The target is a WXG100 family type VII secretion target from Ruminococcus.

Target sequence: MTKYQLYCNFNLANKKADELDEIANSIKILANIRISDNINQIRANWSGDASNEFIKKLNAFSEKCKREADSISDIANTIRRVAKRTYDTEMKALEISRKRTYK

Starting nanobody, numbered sequentially along the chain: QVQLVESGGGLVQAGGSLRLSCAASGSISRFKWYGWYRQAPGKQRELVATILGSSRIEYADSVKGRFTISRDNAKNTVYLQMNSLKPEDTAVYYCRHASIIGNEVLDYWGQGTQVTVSS

Computed backbone of the complex, before any changes:
């Protein structure tokens, strides 16, 4: 594998990790901003046991969304770590091979 | 802390255009969300447009095709280009910013800028 091919593979893996982070960030905004806005609007305009139960379900859903977003972020970071390790290992192998060739 | 300063509001005739700016200062994360909201007299505040990261843009149905949200990351500024303005667009427009830092979302509001569209 050439130096150029190693760099392209590394860059592609990091781009995919960035795409996962954007998905995780979308979910965090839904949970922390958009669902919270909806809950506040419900509290202002609707009261009683049914509205309290609906808010409880929205809060539970929001917490699940936050946990899933964290999982996606962890996967993105794992991809970055593996891509970096692979790139460094292969670049070192190329350096050793070139050194042997010239000596 | 983040501070938001809106500008660019004013009086404009129906069919006209305005560009709102929201300048953010302080500790700002790389992956960040902005929203434009508006509140007309006697009405609830409503979401107008959002932008997250480089490409996740959403618009309220009432402004889709007429308004465009954009950002300049070098200036930490978000814009709302408002075209084909209608009297119904008259409101105080607010910028909202959410910084996403690890597992935390930090939420900030500007003071608002008045937009008045005359018939």
């Amino acid at each position: 594998m050439t130096k150029y091919q190693l760099y392209c593979n590394f860059n592609l893996a990091n781009k995919k990790a960035d795409e996962l982070d954007e998905i995780a960030n979308s979910i965090k905004i839904l949970a922390n901003i958009r669902i919270s806005d909806n809950i506040n609007q419900i509290r202002a305009n609707w009261s009683g046991d049914a509205s309290n139960e609906f808010i409880k379900k929205l809060n539970a859903f929001s917490e699940k969304c936050k946990r899933e977003a964290d999982s996606i972020s962890d996967i993105a970071n794992t991809i970055r770590r593996v891509a970096k390790r692979t790139y460094d290992t292969e670049m070192k192998a190329l350096e050793i091979s070139r050194k042997r060739t010239y000596k | 802390q983040v501070q938001l300063v809106e500008s660019g509001g004013g009086l404009v005739q129906a069919g006209g255009s305005l560009r709102l700016s929201c300048a953010a200062s302080g500790s700002i994360s790389r992956f960040k969300w902005y929203g434009w909201y508006r509140q007309a007299p006697g009405k609830q505040r409503e979401l107008v447009a959002t932008i997250l990261g480089s490409s996740r843009i959403e618009y309220a149905d009432s402004v889709k095709g007429r308004f465009t949200i954009s950002r300049d990351n070098a200036k930490n500024t978000v814009y709302l280009q408002m075209n084909s303005l209608k009297p119904e667009d008259t409101a105080v427009y607010y910028c909202r910013h959410a910084s996403i830092i690890g597992n935390e979302v930090l939420d900030y509001w500007g003071q608002g800028t008045q937009v008045t569209v005359s018939s």

Every structure and binding change here is a computer model's prediction, and none has been measured.

The first trial makes R96->D in CDR3 and G102->R in the same loop. What they do to predicted binding is weaken it drastically. Originally, R96 lies against target I33 and forms a salt bridge with D37, while the G102 backbone hydrogen-bonds to target K28. The variant cannot be placed reliably. Both mutations plausibly put like charges together, aspartate near D37 and arginine near K28, so the starting design remains the current lead.

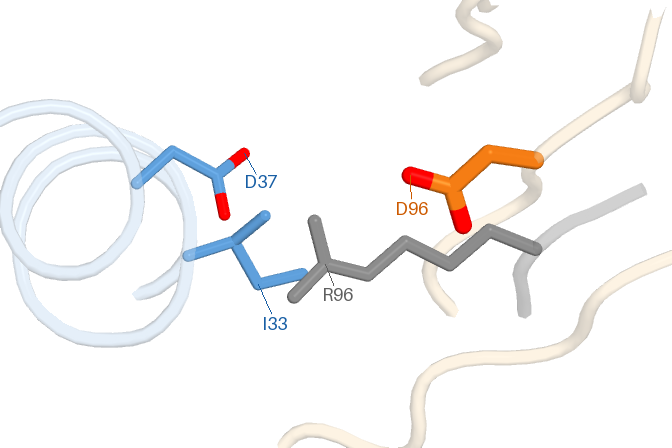
R96->D beside target I33 and D37, with the old side chain gray, the new one orange and target residues blue. Dashes in these pictures mark polar contacts in a single prediction; the text counts only contacts that most of the models share.

Next come R96->V and V105->Q, both in CDR3. Taken together, they appear to strongly disfavor binding in the model, and again no dependable complex emerges. Valine cannot replace the salt bridge to target D37, and glutamine puts a polar group where V105 rested on target N32 and I33. Either could be responsible, and neither is kept.

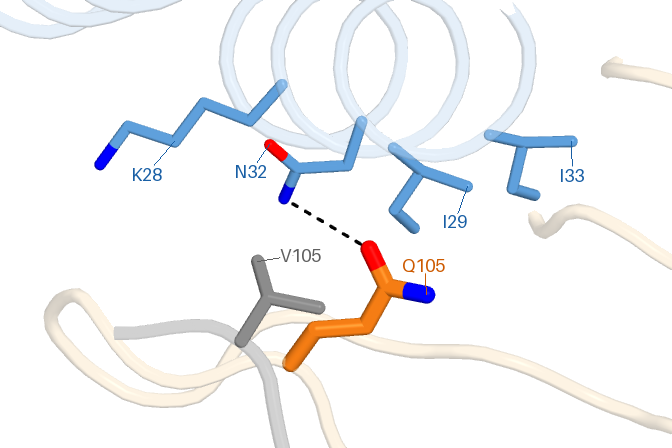
V105->Q with target K28, I29, N32 and I33.

Due to R56->K in CDR2 and I100->Y in CDR3, the predicted interaction is undermined. Position 56 only grazes the target with either residue. Y100 keeps the isoleucine's contacts with target N25 and I29, adds K28, and hydrogen-bonds to the backbone of K28 and I29. Elsewhere, binder L47 reaches target R34 and binder D107 leaves I33. These contacts don't explain the decline, though the ring may be too bulky.

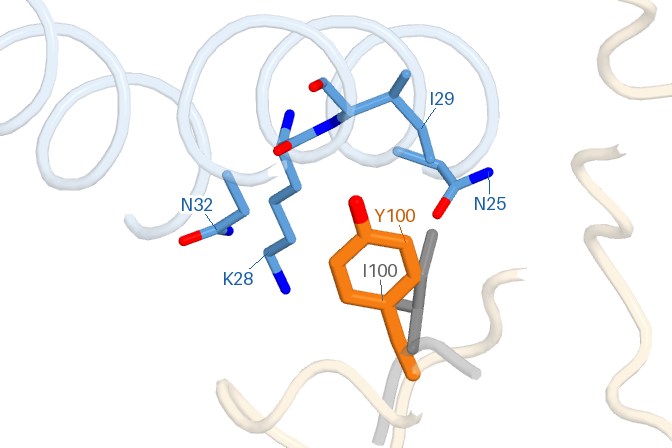
I100->Y with target N25, K28, I29 and N32.

The next trial looks at F31->Y in CDR1 with N103->H in CDR3, and the predicted call is enhanced binding. Both keep their partners, target N25 for position 31 and D70 for position 103. In the framework, Y37 now nestles against target D37 and L47 against R34. Rings that can hydrogen-bond may suit these polar patches, but the gain can't be assigned to either mutation. This becomes the current lead.

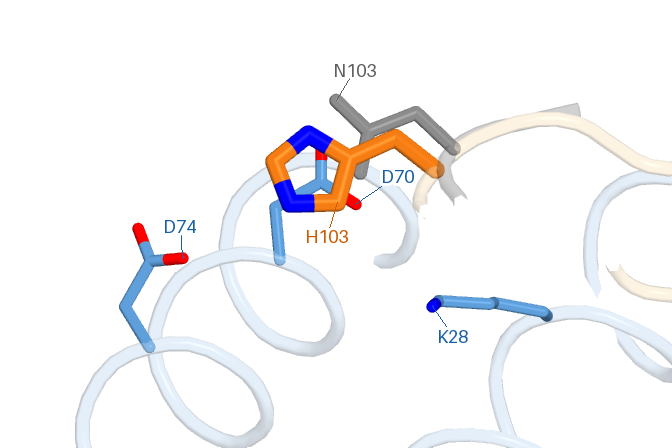
N103->H with target K28, D70 and D74.

With H103->N and D107->W in CDR3, the binder is expected to bind far less tightly. H103 had been touching target D70 and D107 had started out against I33, but the variant has no trustworthy binding mode. Since the starting design accommodates asparagine at 103, I suspect the tryptophan, which may crowd the target helix.

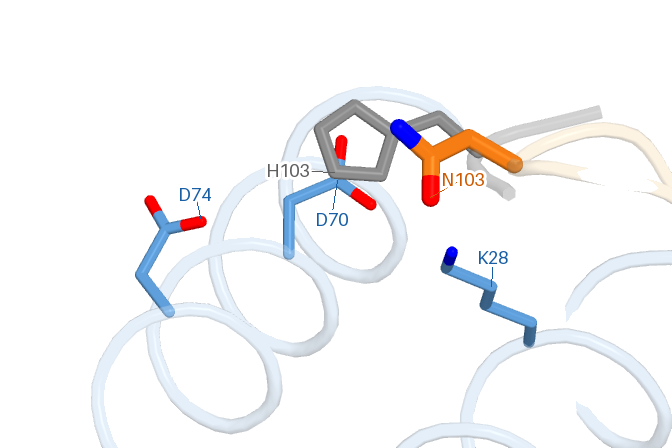
H103->N with target K28, D70 and D74.

For the CDR2 variant L52->H plus R56->S, predicted affinity is similar to the current lead's. H52 covers target N25, S26 and I29 as leucine did, and adds hydrogen bonds to the first two. S56 gives up the arginine's hydrogen bond to target S26, and the two recently gained framework contacts fade. Gains and losses may cancel, and the current lead stays.

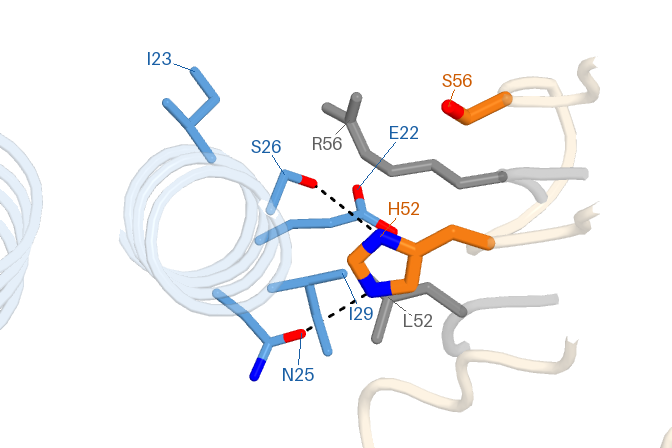
L52->H and R56->S with target E22, I23, N25, S26 and I29.

What R56->Y in CDR2 and R96->I in CDR3 do to predicted binding is weaken it severely. They remove the side chains that bond to target S26 and D37, and the model finds no convincing placement. R56 was just replaced at no net cost, whereas every R96 substitution so far has come with this result, so the missing salt bridge is the likelier cause.

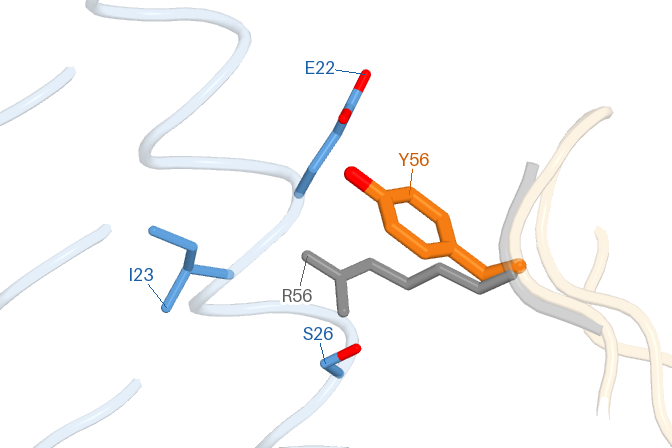
R56->Y laid onto the earlier design's pose, with target E22, I23 and S26.

Taken as a pair, K32->N in CDR1 and I100->V in CDR3 appear to favor binding in the model. Binder K32 had no lasting contact, and its replacement just brushes target I29. V100 holds target N25 and I29 and picks up K28. Binder Y31 gains target S26, L52 gains L30, and R96 adds a hydrogen bond to S36, although binder Q44 and L47 each lose a contact and H103 rests differently by target D70. Smaller side chains may let the loops settle closer. Both mutations join the current lead.

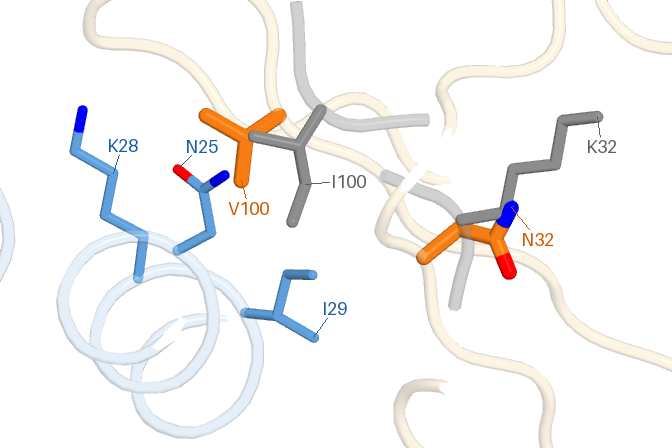
I100->V and K32->N with target N25, K28 and I29.

Due to R30->K in CDR1 and H103->N in CDR3, the modelled interaction is weakened. Position 30 stays off the target either way. In the current lead, H103 hydrogen-bonds to target E63 and D70 and leans on K66, whereas N103 bonds only to K28. Binder G102 also loses its bond to target K28, and E104 its salt bridge with K66. The damage probably comes from this rearranged loop tip.

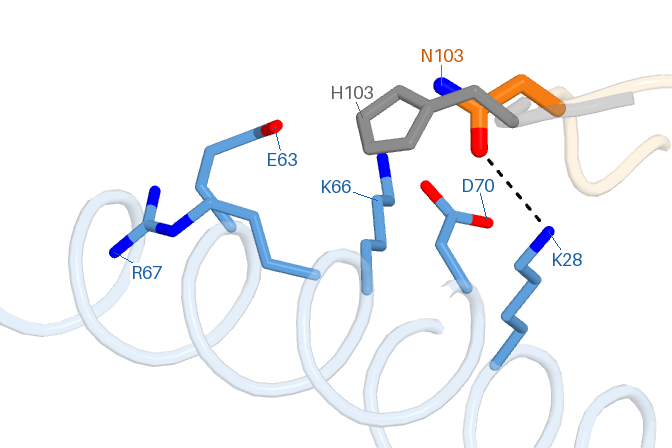
H103->N with target K28, E63, K66, R67 and D70.

Now for Y31->E in CDR1 with A98->F in CDR3, where the prediction is sharply reduced binding. Y31 spans target E22, N25 and S26. Glutamate loses S26 and brings a negative charge close to E22, which should repel it. F98 extends the alanine's contact with target I33 to I29, but may be too large for the space. The salt bridge from binder E104 to target K66 also goes.

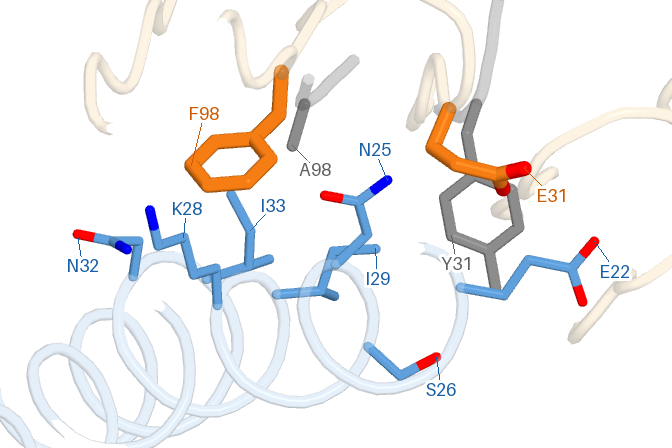
Y31->E and A98->F with target E22, N25, S26, K28, I29, N32 and I33.

With S99->A and V100->Y in CDR3, the binder is expected to bind less tightly. Position 99 barely reaches the target before or after. Y100 keeps target K28 and I29, extends to N32 and I33, and bonds to N25 through its own backbone. But the binder shifts, and despite some new contacts, L52 comes off target I29 and L30, and Y31 off S26. The ring may be making room at its neighbors' expense.

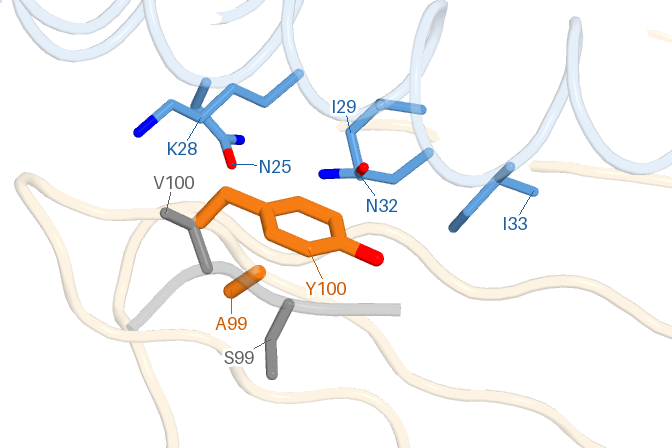
V100->Y and S99->A with target N25, K28, I29, N32 and I33.

The CDR3 variant H103->Y plus D107->S has lower predicted affinity than the current lead. Y103 lies against target D70 and hydrogen-bonds to D74, giving up the histidine's bonds to E63 and D70. Position 107 stays marginal. Binder Q44 and L47 regain contacts, but L52 loses target I29 and L30, and R96 loses S36. The longer ring may pull the binder slightly out of register.

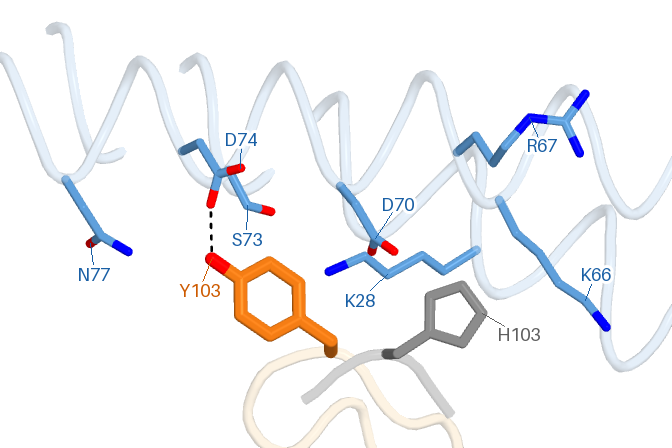
H103->Y with target K28, K66, R67, D70, S73, D74 and N77.

What E58->D in CDR2 and R96->S in CDR3 do to predicted binding is weaken it. E58 had a salt bridge with target R34, and R96 engaged target I33, S36 and D37. Neither replacement holds any contact. Aspartate keeps the charge but is one carbon shorter, suggesting that reach matters too. The model can still place this variant, so R96 is not strictly required for that.

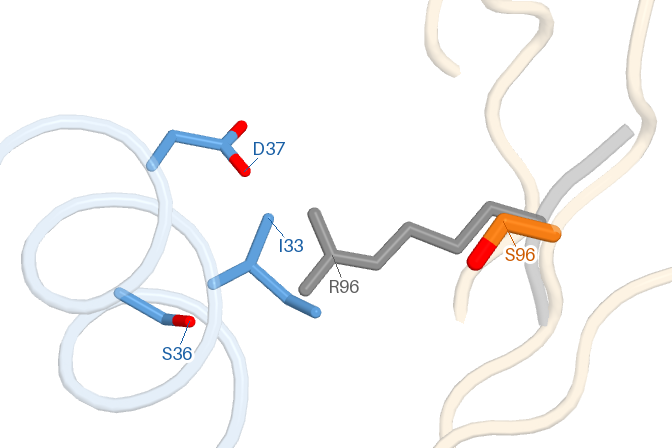
R96->S with target I33, S36 and D37.

Taken together, G102->D and H103->G at the CDR3 tip appear to be binding-neutral in the model. D102 sits clear of the target, and the histidine's contacts with target E63, K66 and D70 vanish, but the G103 backbone takes over the bond to target K28. Binder R96 loses target S36, and V105 loses I29. So histidine is dispensable here, perhaps because a flexible glycine still lets the loop reach K28. The current lead is unchanged.

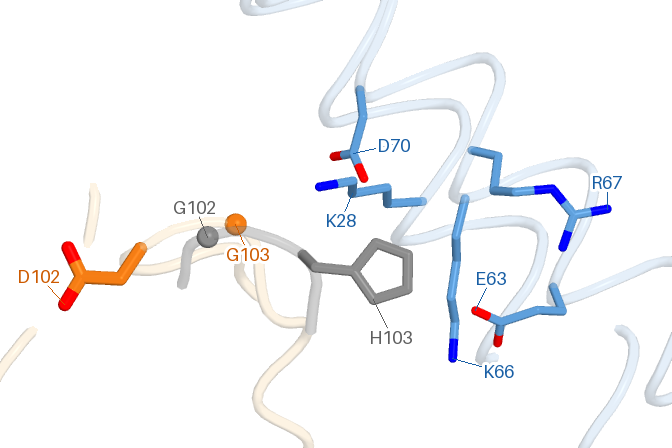
H103->G and G102->D with target K28, E63, K66, R67 and D70.

Due to E58->P in CDR2 and H103->K in CDR3, the computed interaction is undermined. Proline forfeits the salt bridge with target R34 and may distort its strand. Lysine looks like a match for target D70, yet it only rests against it, without the histidine's hydrogen bonds. The binder also loses its contacts from L52 to target I29, R96 to S36 and G102 to K28.

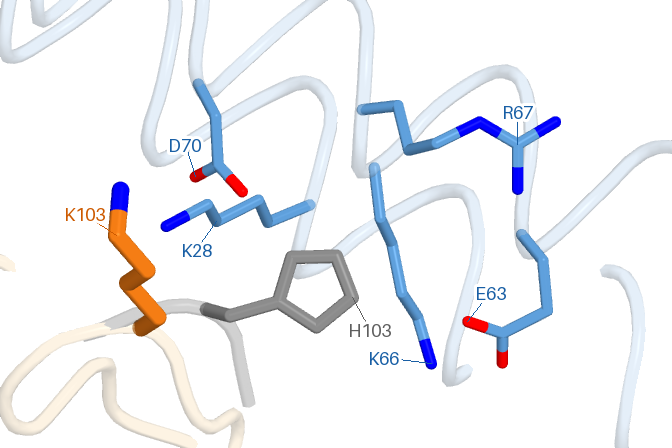
H103->K with target K28, E63, K66, R67 and D70.

Next up are V100->Y and V105->L in CDR3, and the predicted call is greatly reduced binding. Both valines cover target K28 and I29. Y100 keeps those and hydrogen-bonds to N32 but loses N25, while L105 retains only N32. Binder R96 lets go of target S36, and H103 of E63 and K66. Two larger residues probably overfill this snug patch. Tyrosine at 100 has now accompanied a decline with three different partners.

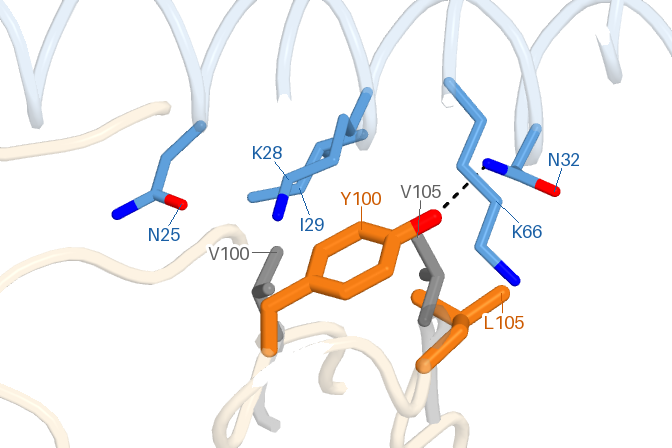
V100->Y and V105->L with target N25, K28, I29, N32 and K66.

With A98->H and V105->T in CDR3, the binder is expected to bind much less tightly. H98 adds target I29 and N32 to the alanine's I33 contact and hydrogen-bonds to N32. T105, though valine-sized, leaves target K28 and I29 and only skims N32. Binder Y31 and V100 both lose target N25, and R96 loses S36. A ring at 98 may wedge the surfaces apart, and a hydroxyl at 105 may suit I29 poorly.

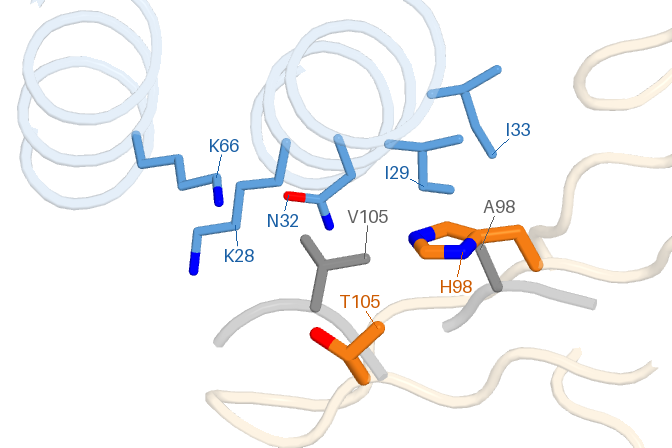
A98->H and V105->T with target K28, I29, N32, I33 and K66.

For the variant with Y31->I in CDR1 and D107->G in CDR3, predicted affinity is lower. I31 keeps target E22 and N25 but misses S26, and glycine drops the aspartate's faint contact with target N32 and I33. The backbone bond to target K28 passes from G102 to H103, while the binder's bonds to S36 and E63 disappear. Reduced coverage at 31 or a looser CDR3 base could account for it.

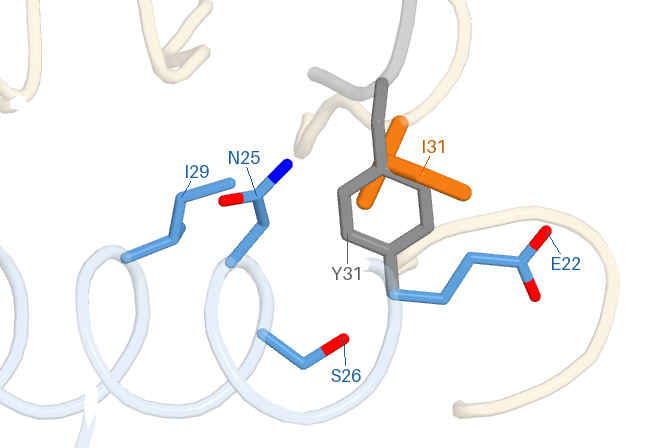
Y31->I with target E22, N25, S26 and I29.

What G102->P and D107->Y in CDR3 do to predicted binding is weaken it greatly. Proline has no backbone NH and stiffens the turn, and the glycine's bond to target K28 is lost. Y107 sits more firmly on target I33 than aspartate did, yet binder R96 loses target S36, and H103 loses E63 and K66. Either mutation could be displacing the loop, and neither is kept.

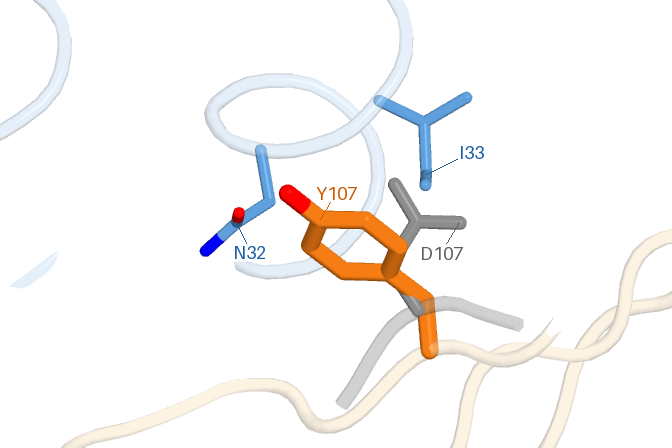
D107->Y with target N32 and I33.

The best design overall carries F31->Y, K32->N, I100->V and N103->H. It is predicted to bind far better than the start, with moderate confidence in its interface.

Final sequence: QVQLVESGGGLVQAGGSLRLSCAASGSISRYNWYGWYRQAPGKQRELVATILGSSRIEYADSVKGRFTISRDNAKNTVYLQMNSLKPEDTAVYYCRHASVIGHEVLDYWGQGTQVTVSS

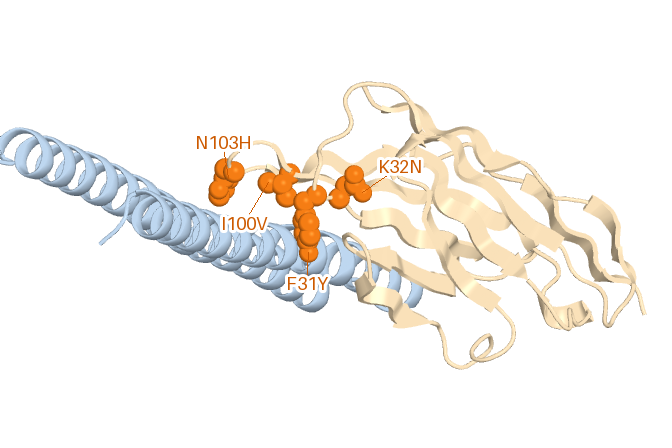
The whole final complex, with the target pale blue, the binder pale orange and side chains that differ from the start as orange spheres.

So what does this target want? Since the mutations came in pairs, each preference is an inference. The predictions favor a close, nonpolar fit around target I29 and I33, supplied by binder W33, L52 and the compact A98, V100 and V105, with histidine tolerated at 52 alongside S56. They favor long, oppositely charged partners nearby: binder R96 for target D37, supported by Y37, and binder E58 for target R34. Tyrosine at 31 suits the polar patch of target E22, N25 and S26. At the CDR3 tip, they favor a glycine whose backbone reaches target K28. In the best design, H103 bonds to target E63 and D70 and E104 pairs with K66, though the D102 and G103 combination does about as well.

The predictions argue against rings at binder positions 98, 100 and 107, larger or polar residues at 105, proline at 58 or 102, an acid facing target E22, and giving up R96. Be wary of bulky side chains that gain local contacts, because here they often come with losses elsewhere in the interface.